# Stepwise changes to a nanobody against a DUF3791 protein

A leucine on one of the target's helices stood out in the starting model, with side chains from two nanobody loops gathered around it. The target was a DUF3791 domain-containing protein from Bacteroidales. All structures and binding effects described here were inferred by computation, and none was measured.

Target sequence: MKITKRQLDFIINSDVEELVSMLQKKCQMPLAAAFDHVYNSKTYQSLLNVRTGLYLQSPEYIYPYLKEELKQLDAIGL

Starting nanobody: QVQLVESGGGLVQPGGSLRLSCAASGSGYIPYRMGWYRQAPGKQRELVAHISILGSINYADSVKGRFTISRDNAKNTVYLQMNSLKPEDTAVYYCNEKSVPSDDGSLYYGGPYDSWGQGTQVTVSS

Folding the sequences together gives this model.
Amino acid sequence: MKITKRQLDFIINSDVEELVSMLQKKCQMPLAAAFDHVYNSKTYQSLLNVRTGLYLQSPEYIYPYLKEELKQLDAIGL
Amino acid sequence: QVQLVESGGGLVQPGGSLRLSCAASGSGYIPYRMGWYRQAPGKQRELVAHISILGSINYADSVKGRFTISRDNAKNTVYLQMNSLKPEDTAVYYCNEKSVPSDDGSLYYGGPYDSWGQGTQVTVSS
């Protein structure tokens, strides 16, 4: 199946919104901070890389990758 | 707009099997992810299984090895085969679909469609 650039952007934006919601709910992260974290994450770069297929996965599948990044940031004091 | 119709729920004894079906109706959309959530009384809705348009599959740990999700693209239908059912599997099961319009020009009217069925009851009890 072919996905256009606009359809891809639409899907990825939906993934971002879902991940932001999970950060707010599970980590009590303020909205602006949640968006900043997602957009600056390696997880977001993987969503943009269509070869990973990550953009098609559920937020429950994607979120652990983002959570692991938070743990690594906490471990080094950032 | 996509409409989802679930079927196949019911009452079954522990160790039994059920097969849920979810038929999607509507045209002009690409269903890029379909699957099942469930909600037991007093609990939050949880993911059971998803299948993407490219065929990748994800299961909740609690059902892995017992449940199998599949899809029939010609019928626009997703199935959940539930084997070795346990009392903790008792819940209302909801079909979910994420989709985008097939016509690229209509993507500016809103976010992706997030469609839900009305739910089908699965009860595992002696």

Numbering runs sequentially along each chain and follows no antibody scheme. The leucine, target Leu56, was touched by the binder's CDR1 and CDR2. CDR3 covered the target helix bearing Gln7, Phe10, Ile11 and Ser14, and the framework reached target Glu60.

## Step 1: I53M

Binder Ile53, in CDR2, rested against target Met1. When introduced into this binder, I53M improved predicted binding and gave the current lead. The methionine contacted target Ile3 and Leu56. Its longer, unbranched side chain probably reached parts of this hydrophobic patch that isoleucine could not.

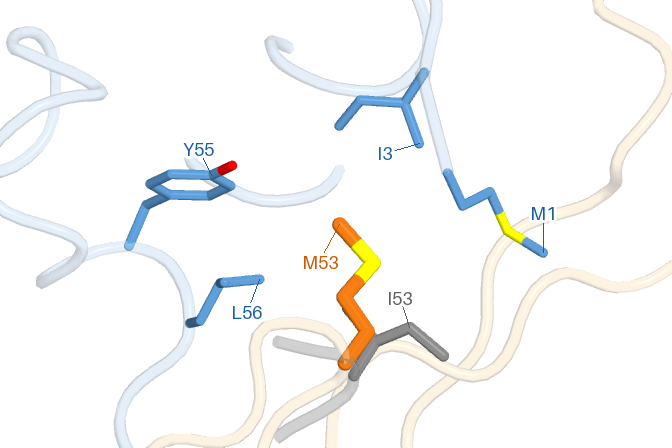
I53M, with the old side chain in gray, the new one in orange, and target Met1, Ile3, Tyr55 and Leu56 in blue. These views use one predicted model apiece and draw its polar contacts as dashes; the text goes by what most predictions agree on, which may be fewer bonds.

## Step 2: Y32W+M53W+L54W

Binder Tyr32 in CDR1 and Met53 and Leu54 in CDR2 all touched target Leu56, with the tyrosine also meeting target Ile11 and the methionine target Ile3. Y32W+M53W+L54W was worth a look, because it severely impaired predicted binding. The variant could not be placed reliably on the target. Three tryptophans may have overcrowded one small patch, although their effects could not be separated.

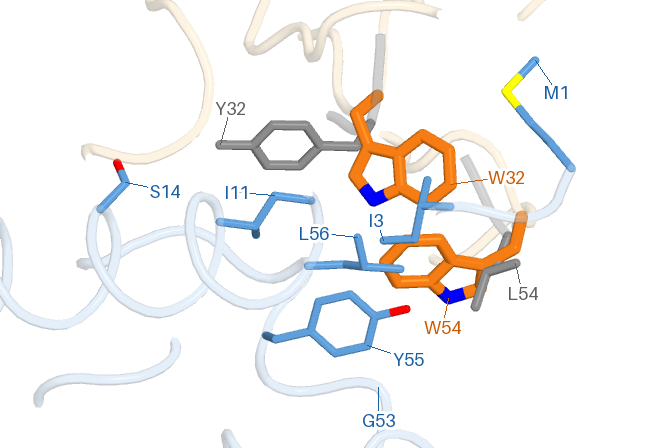
Y32W and L54W laid onto the earlier pose, near target Ile3, Ile11, Ser14 and Leu56.

## Step 3: L54D

Binder Leu54 lay against target Leu56. The L54D variant showed better predicted binding and became the current lead, carrying I53M with it.

Aspartate kept the contact. New hydrogen bonds joined binder Ser52 to the backbone of target Leu56 and binder Tyr108 to target Arg6, while the one from binder Lys98 to target Ser14 disappeared. A small polar residue may have let CDR2 settle closer to the target backbone.

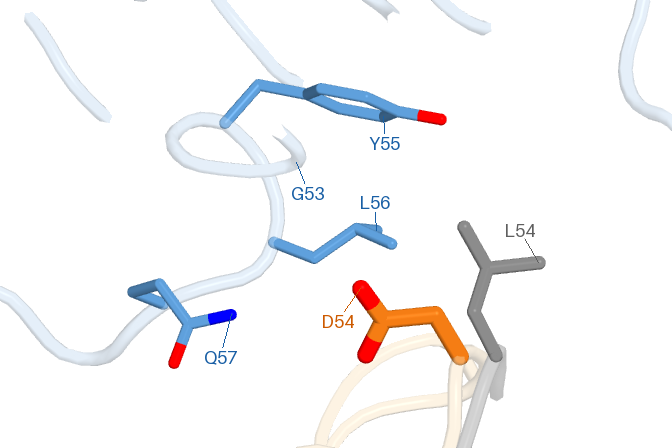
L54D beside target Gly53, Tyr55, Leu56 and Gln57.

## Step 4: I30Y

Binder Ile30, in CDR1, contacted target Met1. Introduced into the current lead, I30Y greatly weakened modelled binding and was dropped. Tyrosine only grazed that methionine. In CDR3, binder Ser102 lost its backbone hydrogen bond to target Gln7, and binder Asp104 lost its hold on target Thr4. The ring may have been too bulky to sit beside the target's N-terminus without disturbing these contacts.

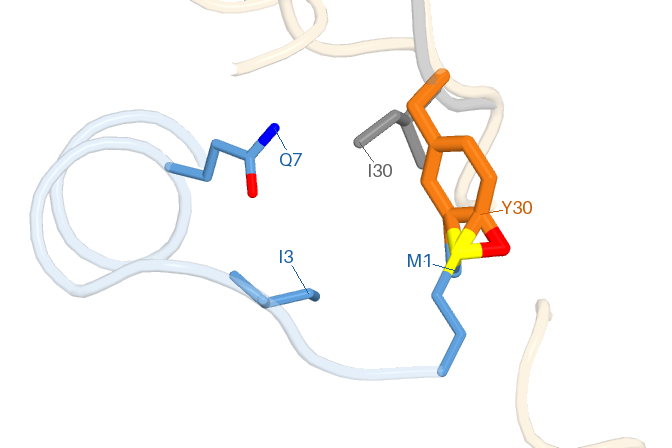
I30Y beside target Met1, Ile3 and Gln7.

## Step 5: G110N

Binder Gly110, in CDR3, made only glancing contact with target Phe10. G110N was informative because it hardly moved predicted binding, and it was not kept. Asparagine engaged the ring no more than glycine had. The hydrogen bond from binder Lys98 to target Ser14 returned without evident benefit.

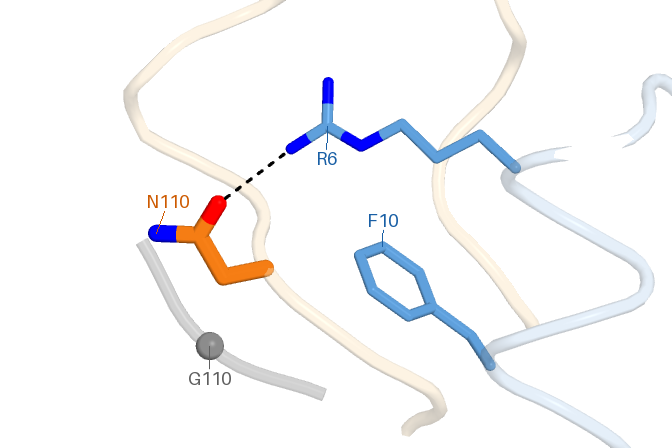
G110N near target Arg6 and Phe10.

## Step 6: D54F

Binder Asp54 sat against target Leu56. The D54F variant showed poorer predicted binding, so aspartate stayed. Phenylalanine still touched the leucine, but both hydrogen bonds gained in step 3 were lost. Aspartate had now outperformed two larger hydrophobic residues, suggesting that the seating of the loop mattered more here than extra nonpolar surface.

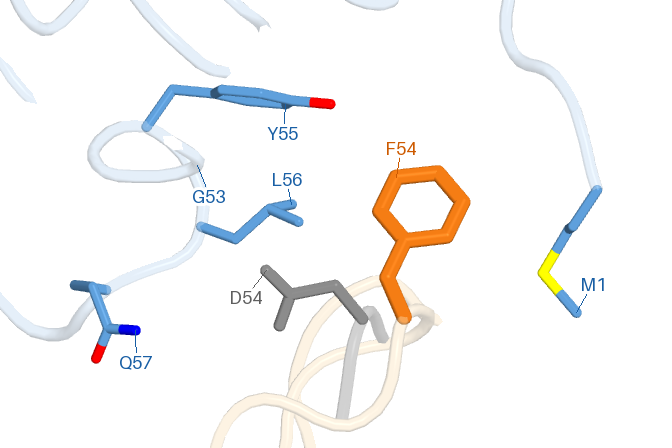
D54F with target Met1, Gly53, Tyr55, Leu56 and Gln57.

## Step 7: R33Y

Binder Arg33, in CDR1, formed a salt bridge with target Asp15, hydrogen-bonded to the backbone of target Gln57, and lay along target Gln57 and Ser58. When placed in this binder, R33Y sharply impaired predicted binding and was discarded. No dependable bound arrangement emerged. Either the loss of polar contacts or the intrusion of a rigid ring could have been responsible.

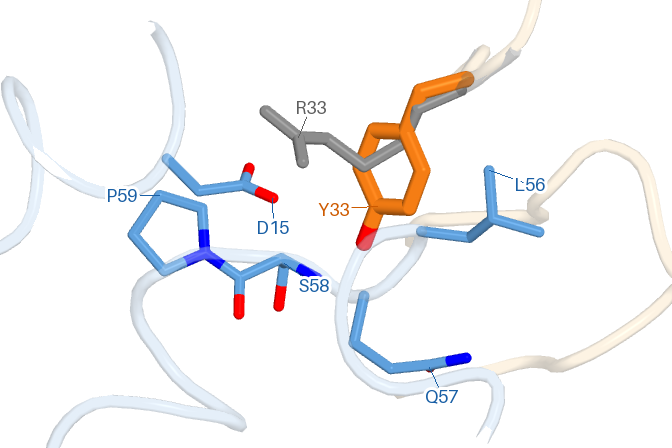
R33Y laid onto the earlier pose, with target Asp15, Gln57, Ser58 and Pro59.

## Step 8: Y32A+S56N+G110V

Binder Tyr32 covered target Ile11 and Leu56, binder Ser56 in CDR2 hydrogen-bonded to target Gln57, and binder Gly110 skimmed target Phe10. Y32A+S56N+G110V was notable for a large fall in predicted binding. The modelled complex was too uncertain to interpret. Removing a ring that bridged two hydrophobic residues was a plausible cause, but the other changes could have contributed.

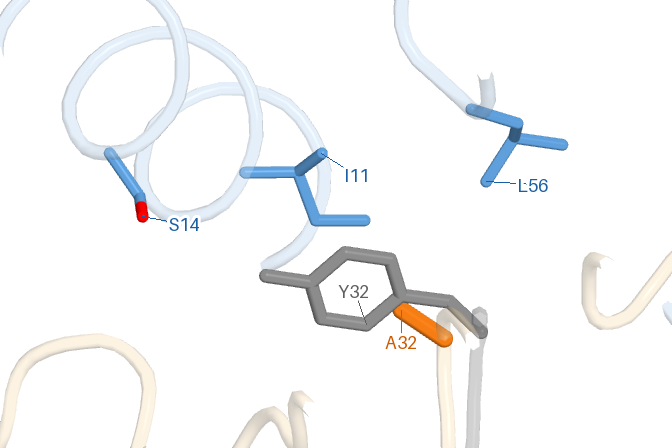
Y32A with target Ile11, Ser14 and Leu56.

## Step 9: N58H

Binder Asn58, in CDR2, leaned on target Tyr61. The N58H variant showed essentially unchanged predicted binding, and the current lead stood. Histidine met the same tyrosine, so either flat, polar group seemed able to serve.

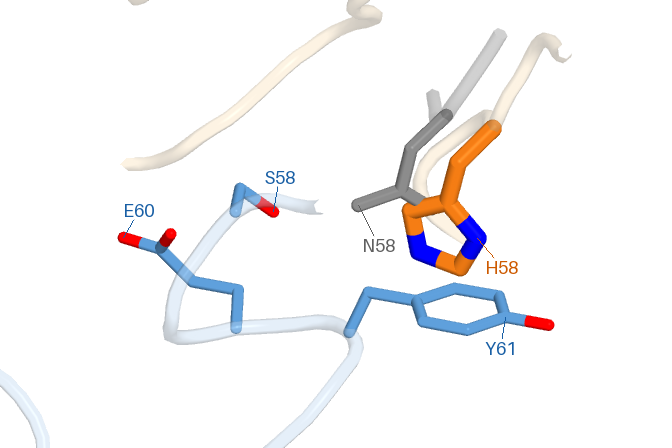
N58H beside target Ser58, Glu60 and Tyr61.

## Step 10: Y32F

Binder Tyr32 spanned target Ile11 and Leu56. Introduced on its own, Y32F impaired computed binding and was not kept. Phenylalanine held target Ile11 but lost Leu56, although binder Val100 gained contact with target Phe10. The hydroxyl may have helped the side chain reach across both parts of the site, even with no hydrogen bond to the target apparent.

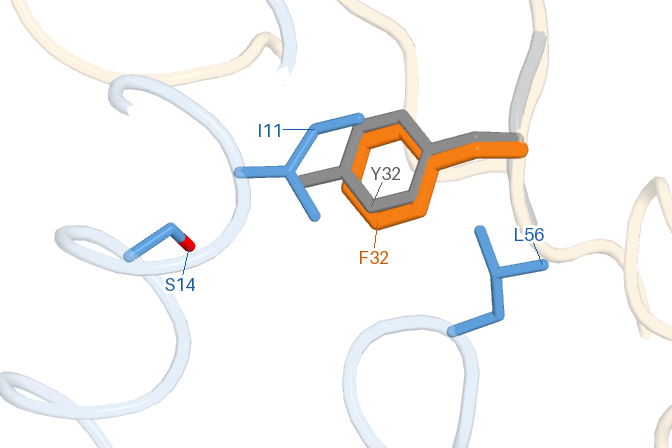
Y32F with target Ile11, Ser14 and Leu56.

## Step 11: N58A+K98E+G110S

Binder Asn58 contacted target Tyr61, while CDR3 residues Lys98 and Gly110 brushed target Ser14 and Phe10, respectively. N58A+K98E+G110S deserved attention because it greatly reduced predicted binding, leaving no trustworthy placement on the target.

In the starting design, binder Lys98 had formed a salt bridge with target Glu18, so a glutamate there may have been repelled. The charge reversal was never tried alone.

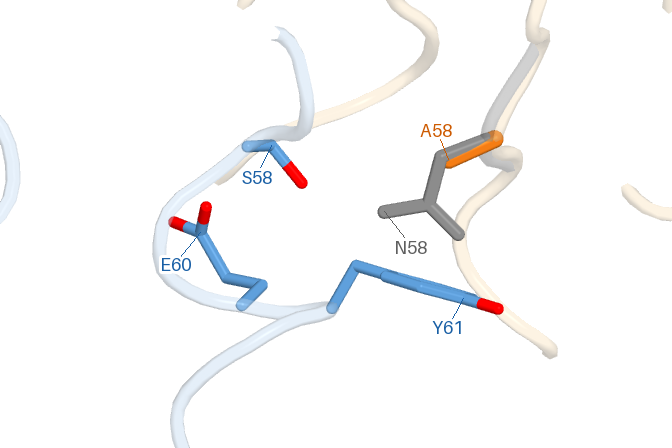
N58A laid onto the earlier pose, near target Ser58, Glu60 and Tyr61.

## Step 12: I30V

Binder Ile30 still rested on target Met1. The I30V variant showed about the same predicted binding and was not carried forward. Valine left the methionine and only just reached target Gln7.

The CDR3 contacts lost in step 4 went again, but this time binder Asp103 took over target Thr4 and formed a salt bridge with target Arg6. That exchange may have offset the loss.

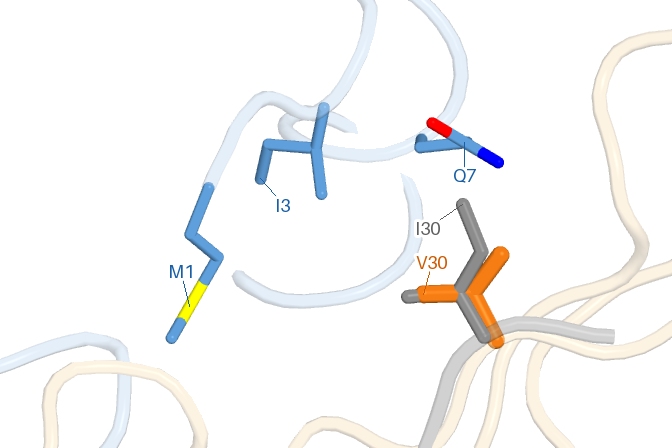
I30V near target Met1, Ile3 and Gln7.

## Step 13: S56R

Binder Ser56 hydrogen-bonded to target Gln57. When introduced into the current lead, S56R had no clear effect on predicted binding, and serine stayed. Arginine lay along target Gln57 and bonded to the backbone of target Thr52. Binder Ser52 moved its hydrogen bond from the target's Leu56 backbone to Gln57. The new contacts seemed roughly to balance the old ones.

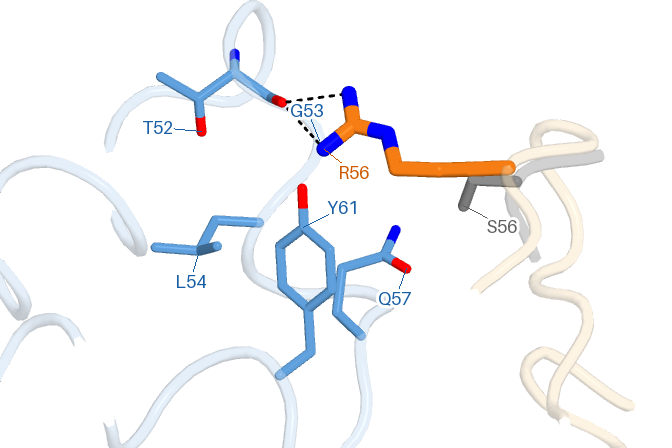
S56R with target Thr52, Gly53, Gln57 and Tyr61.

## Step 14: S102I

Binder Ser102, in CDR3, hydrogen-bonded through its backbone to target Gln7. S102I was worth noting because it left predicted binding about level, and it was not adopted. Isoleucine scarcely met the glutamine, and binder Asp103 replaced Asp104 against target Thr4 and Arg6. As in step 12, the loop appeared to have two comparable ways of presenting an aspartate.

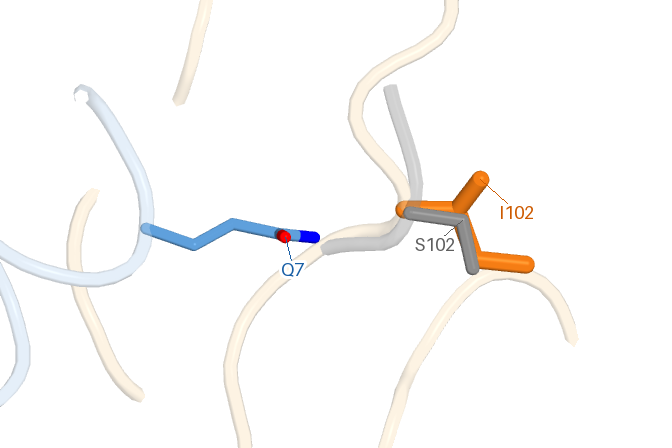
S102I beside target Gln7.

## Step 15: S52N

Binder Ser52, in CDR2, nestled against target Leu56 and hydrogen-bonded to its backbone. The S52N variant showed poorer modelled binding and was dropped.

Asparagine still touched the leucine but bonded to target Gln57 instead. Binder Leu47, Asp104 and Leu107 lost packing with target Glu60, Thr4 and Arg6, respectively. A similar switch of hydrogen-bond partner had been tolerated in step 13, so the cost may have come from the larger side chain shifting the binder.

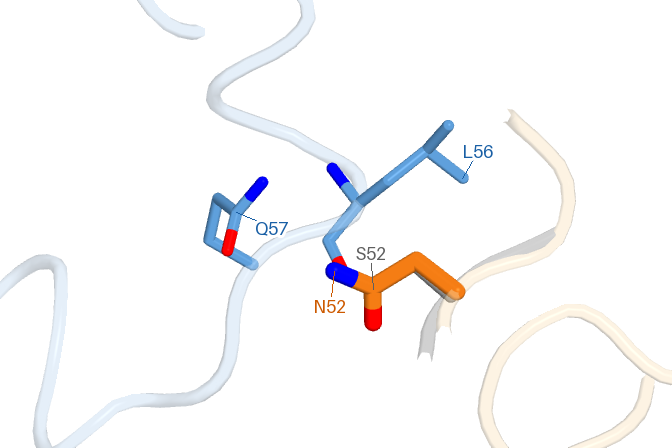
S52N beside target Leu56 and Gln57.

## Step 16: M53W

In the current lead, binder Met53 touched target Met1, Ile3 and Leu56. Introduced alone, M53W impaired predicted binding, so methionine stayed.

Tryptophan reached the same residues. CDR3 rearranged much as in steps 12 and 14, and binder Lys98 regained its bond to target Ser14. Those shifts had been harmless before, so the contacts did not explain the decline.

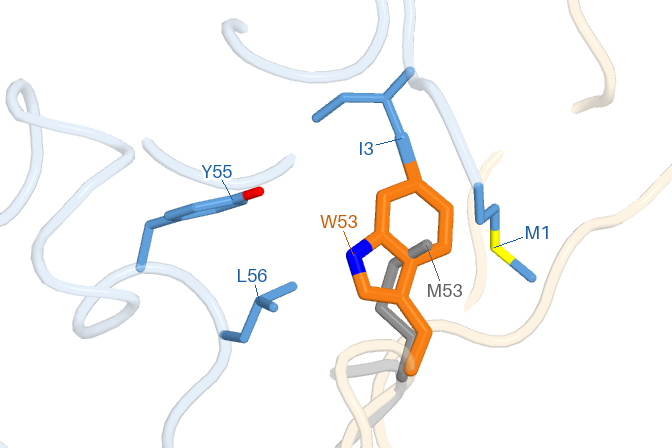
M53W with target Met1, Ile3, Tyr55 and Leu56.

## Step 17: R33S+L107Q+Y109W

Binder Arg33 engaged target Asp15, Gln57 and Ser58. In CDR3, binder Leu107 covered target Arg6, Gln7 and Phe10, while binder Tyr109 had no consistent partner on the target. The R33S+L107Q+Y109W variant showed better predicted binding and became the current lead.

Binder Trp109 took over the surface the leucine had covered, and the backbone of binder Gln107 bonded to target Arg6. Binder Ser33 made none of arginine's contacts and merely grazed target Leu56. Binder Val100 and Pro101 gained packing against target Phe10, as did binder Tyr37 against target Glu60, while binder Ser52, Ser102 and Asp104 lost their hydrogen bonds to the target.

A broad indole could suit this helix face, with its aromatic ring and long polar side chains, but no change could be credited individually. Arginine was dispensable in this combination, hinting that tyrosine's bulk had been part of the problem in step 7.

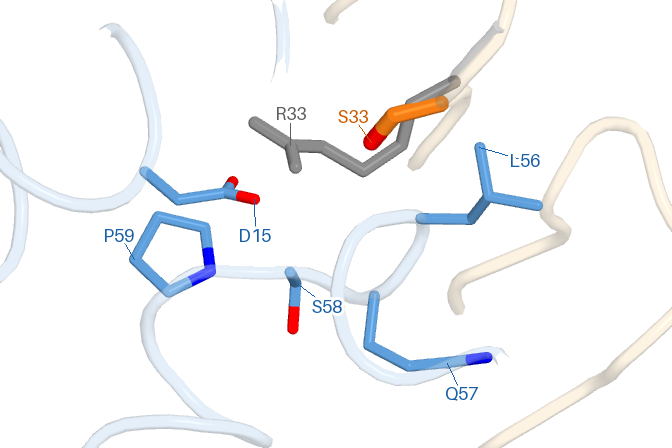
R33S with target Asp15, Leu56, Gln57 and Ser58.

## The resulting design

The best design was I53M+L54D+R33S+L107Q+Y109W. Its predicted binding was far better than the starting nanobody's, and its interface was modelled with confidence.

Final sequence: QVQLVESGGGLVQPGGSLRLSCAASGSGYIPYSMGWYRQAPGKQRELVAHISMDGSINYADSVKGRFTISRDNAKNTVYLQMNSLKPEDTAVYYCNEKSVPSDDGSQYWGGPYDSWGQGTQVTVSS

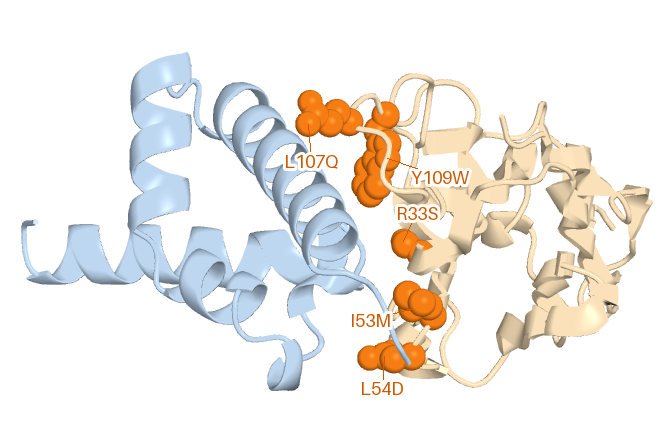
The whole final complex, with the target in pale blue, the binder in pale orange, and side chains that differ from the start as orange spheres.

## What this target wants from a binder

Around target Leu56, the predictions favored closely fitted side chains. Binder position 32 did best with tyrosine bridging target Ile11 and Leu56, and position 53 with a flexible methionine across target Met1, Ile3 and Leu56. Small polar residues suited the flanking binder positions, serine at 52 and aspartate at 54.

On the helix around target Phe10, the favored design supplied nonpolar cover from binder Val100, Pro101, Trp109 and Tyr113. The CDR3 backbone bonded to target Arg6 and Gln7, and binder Asp103 to target Thr4. Binder Ser33, Gln107 and Trp109 were supported only as a set. Elsewhere, binder Tyr37 and Leu47 met target Glu60, and binder Lys98 paired with target Glu18, though none of these was changed alone. The single changes at binder positions 56, 58, 102 and 110 made little predicted difference.

The predictions argued against tyrosine at binder positions 30 and 33, tryptophan at 53, phenylalanine at 32 and 54, and asparagine at 52. Less certainly, they also disfavored a negative charge at binder position 98, near target Glu18.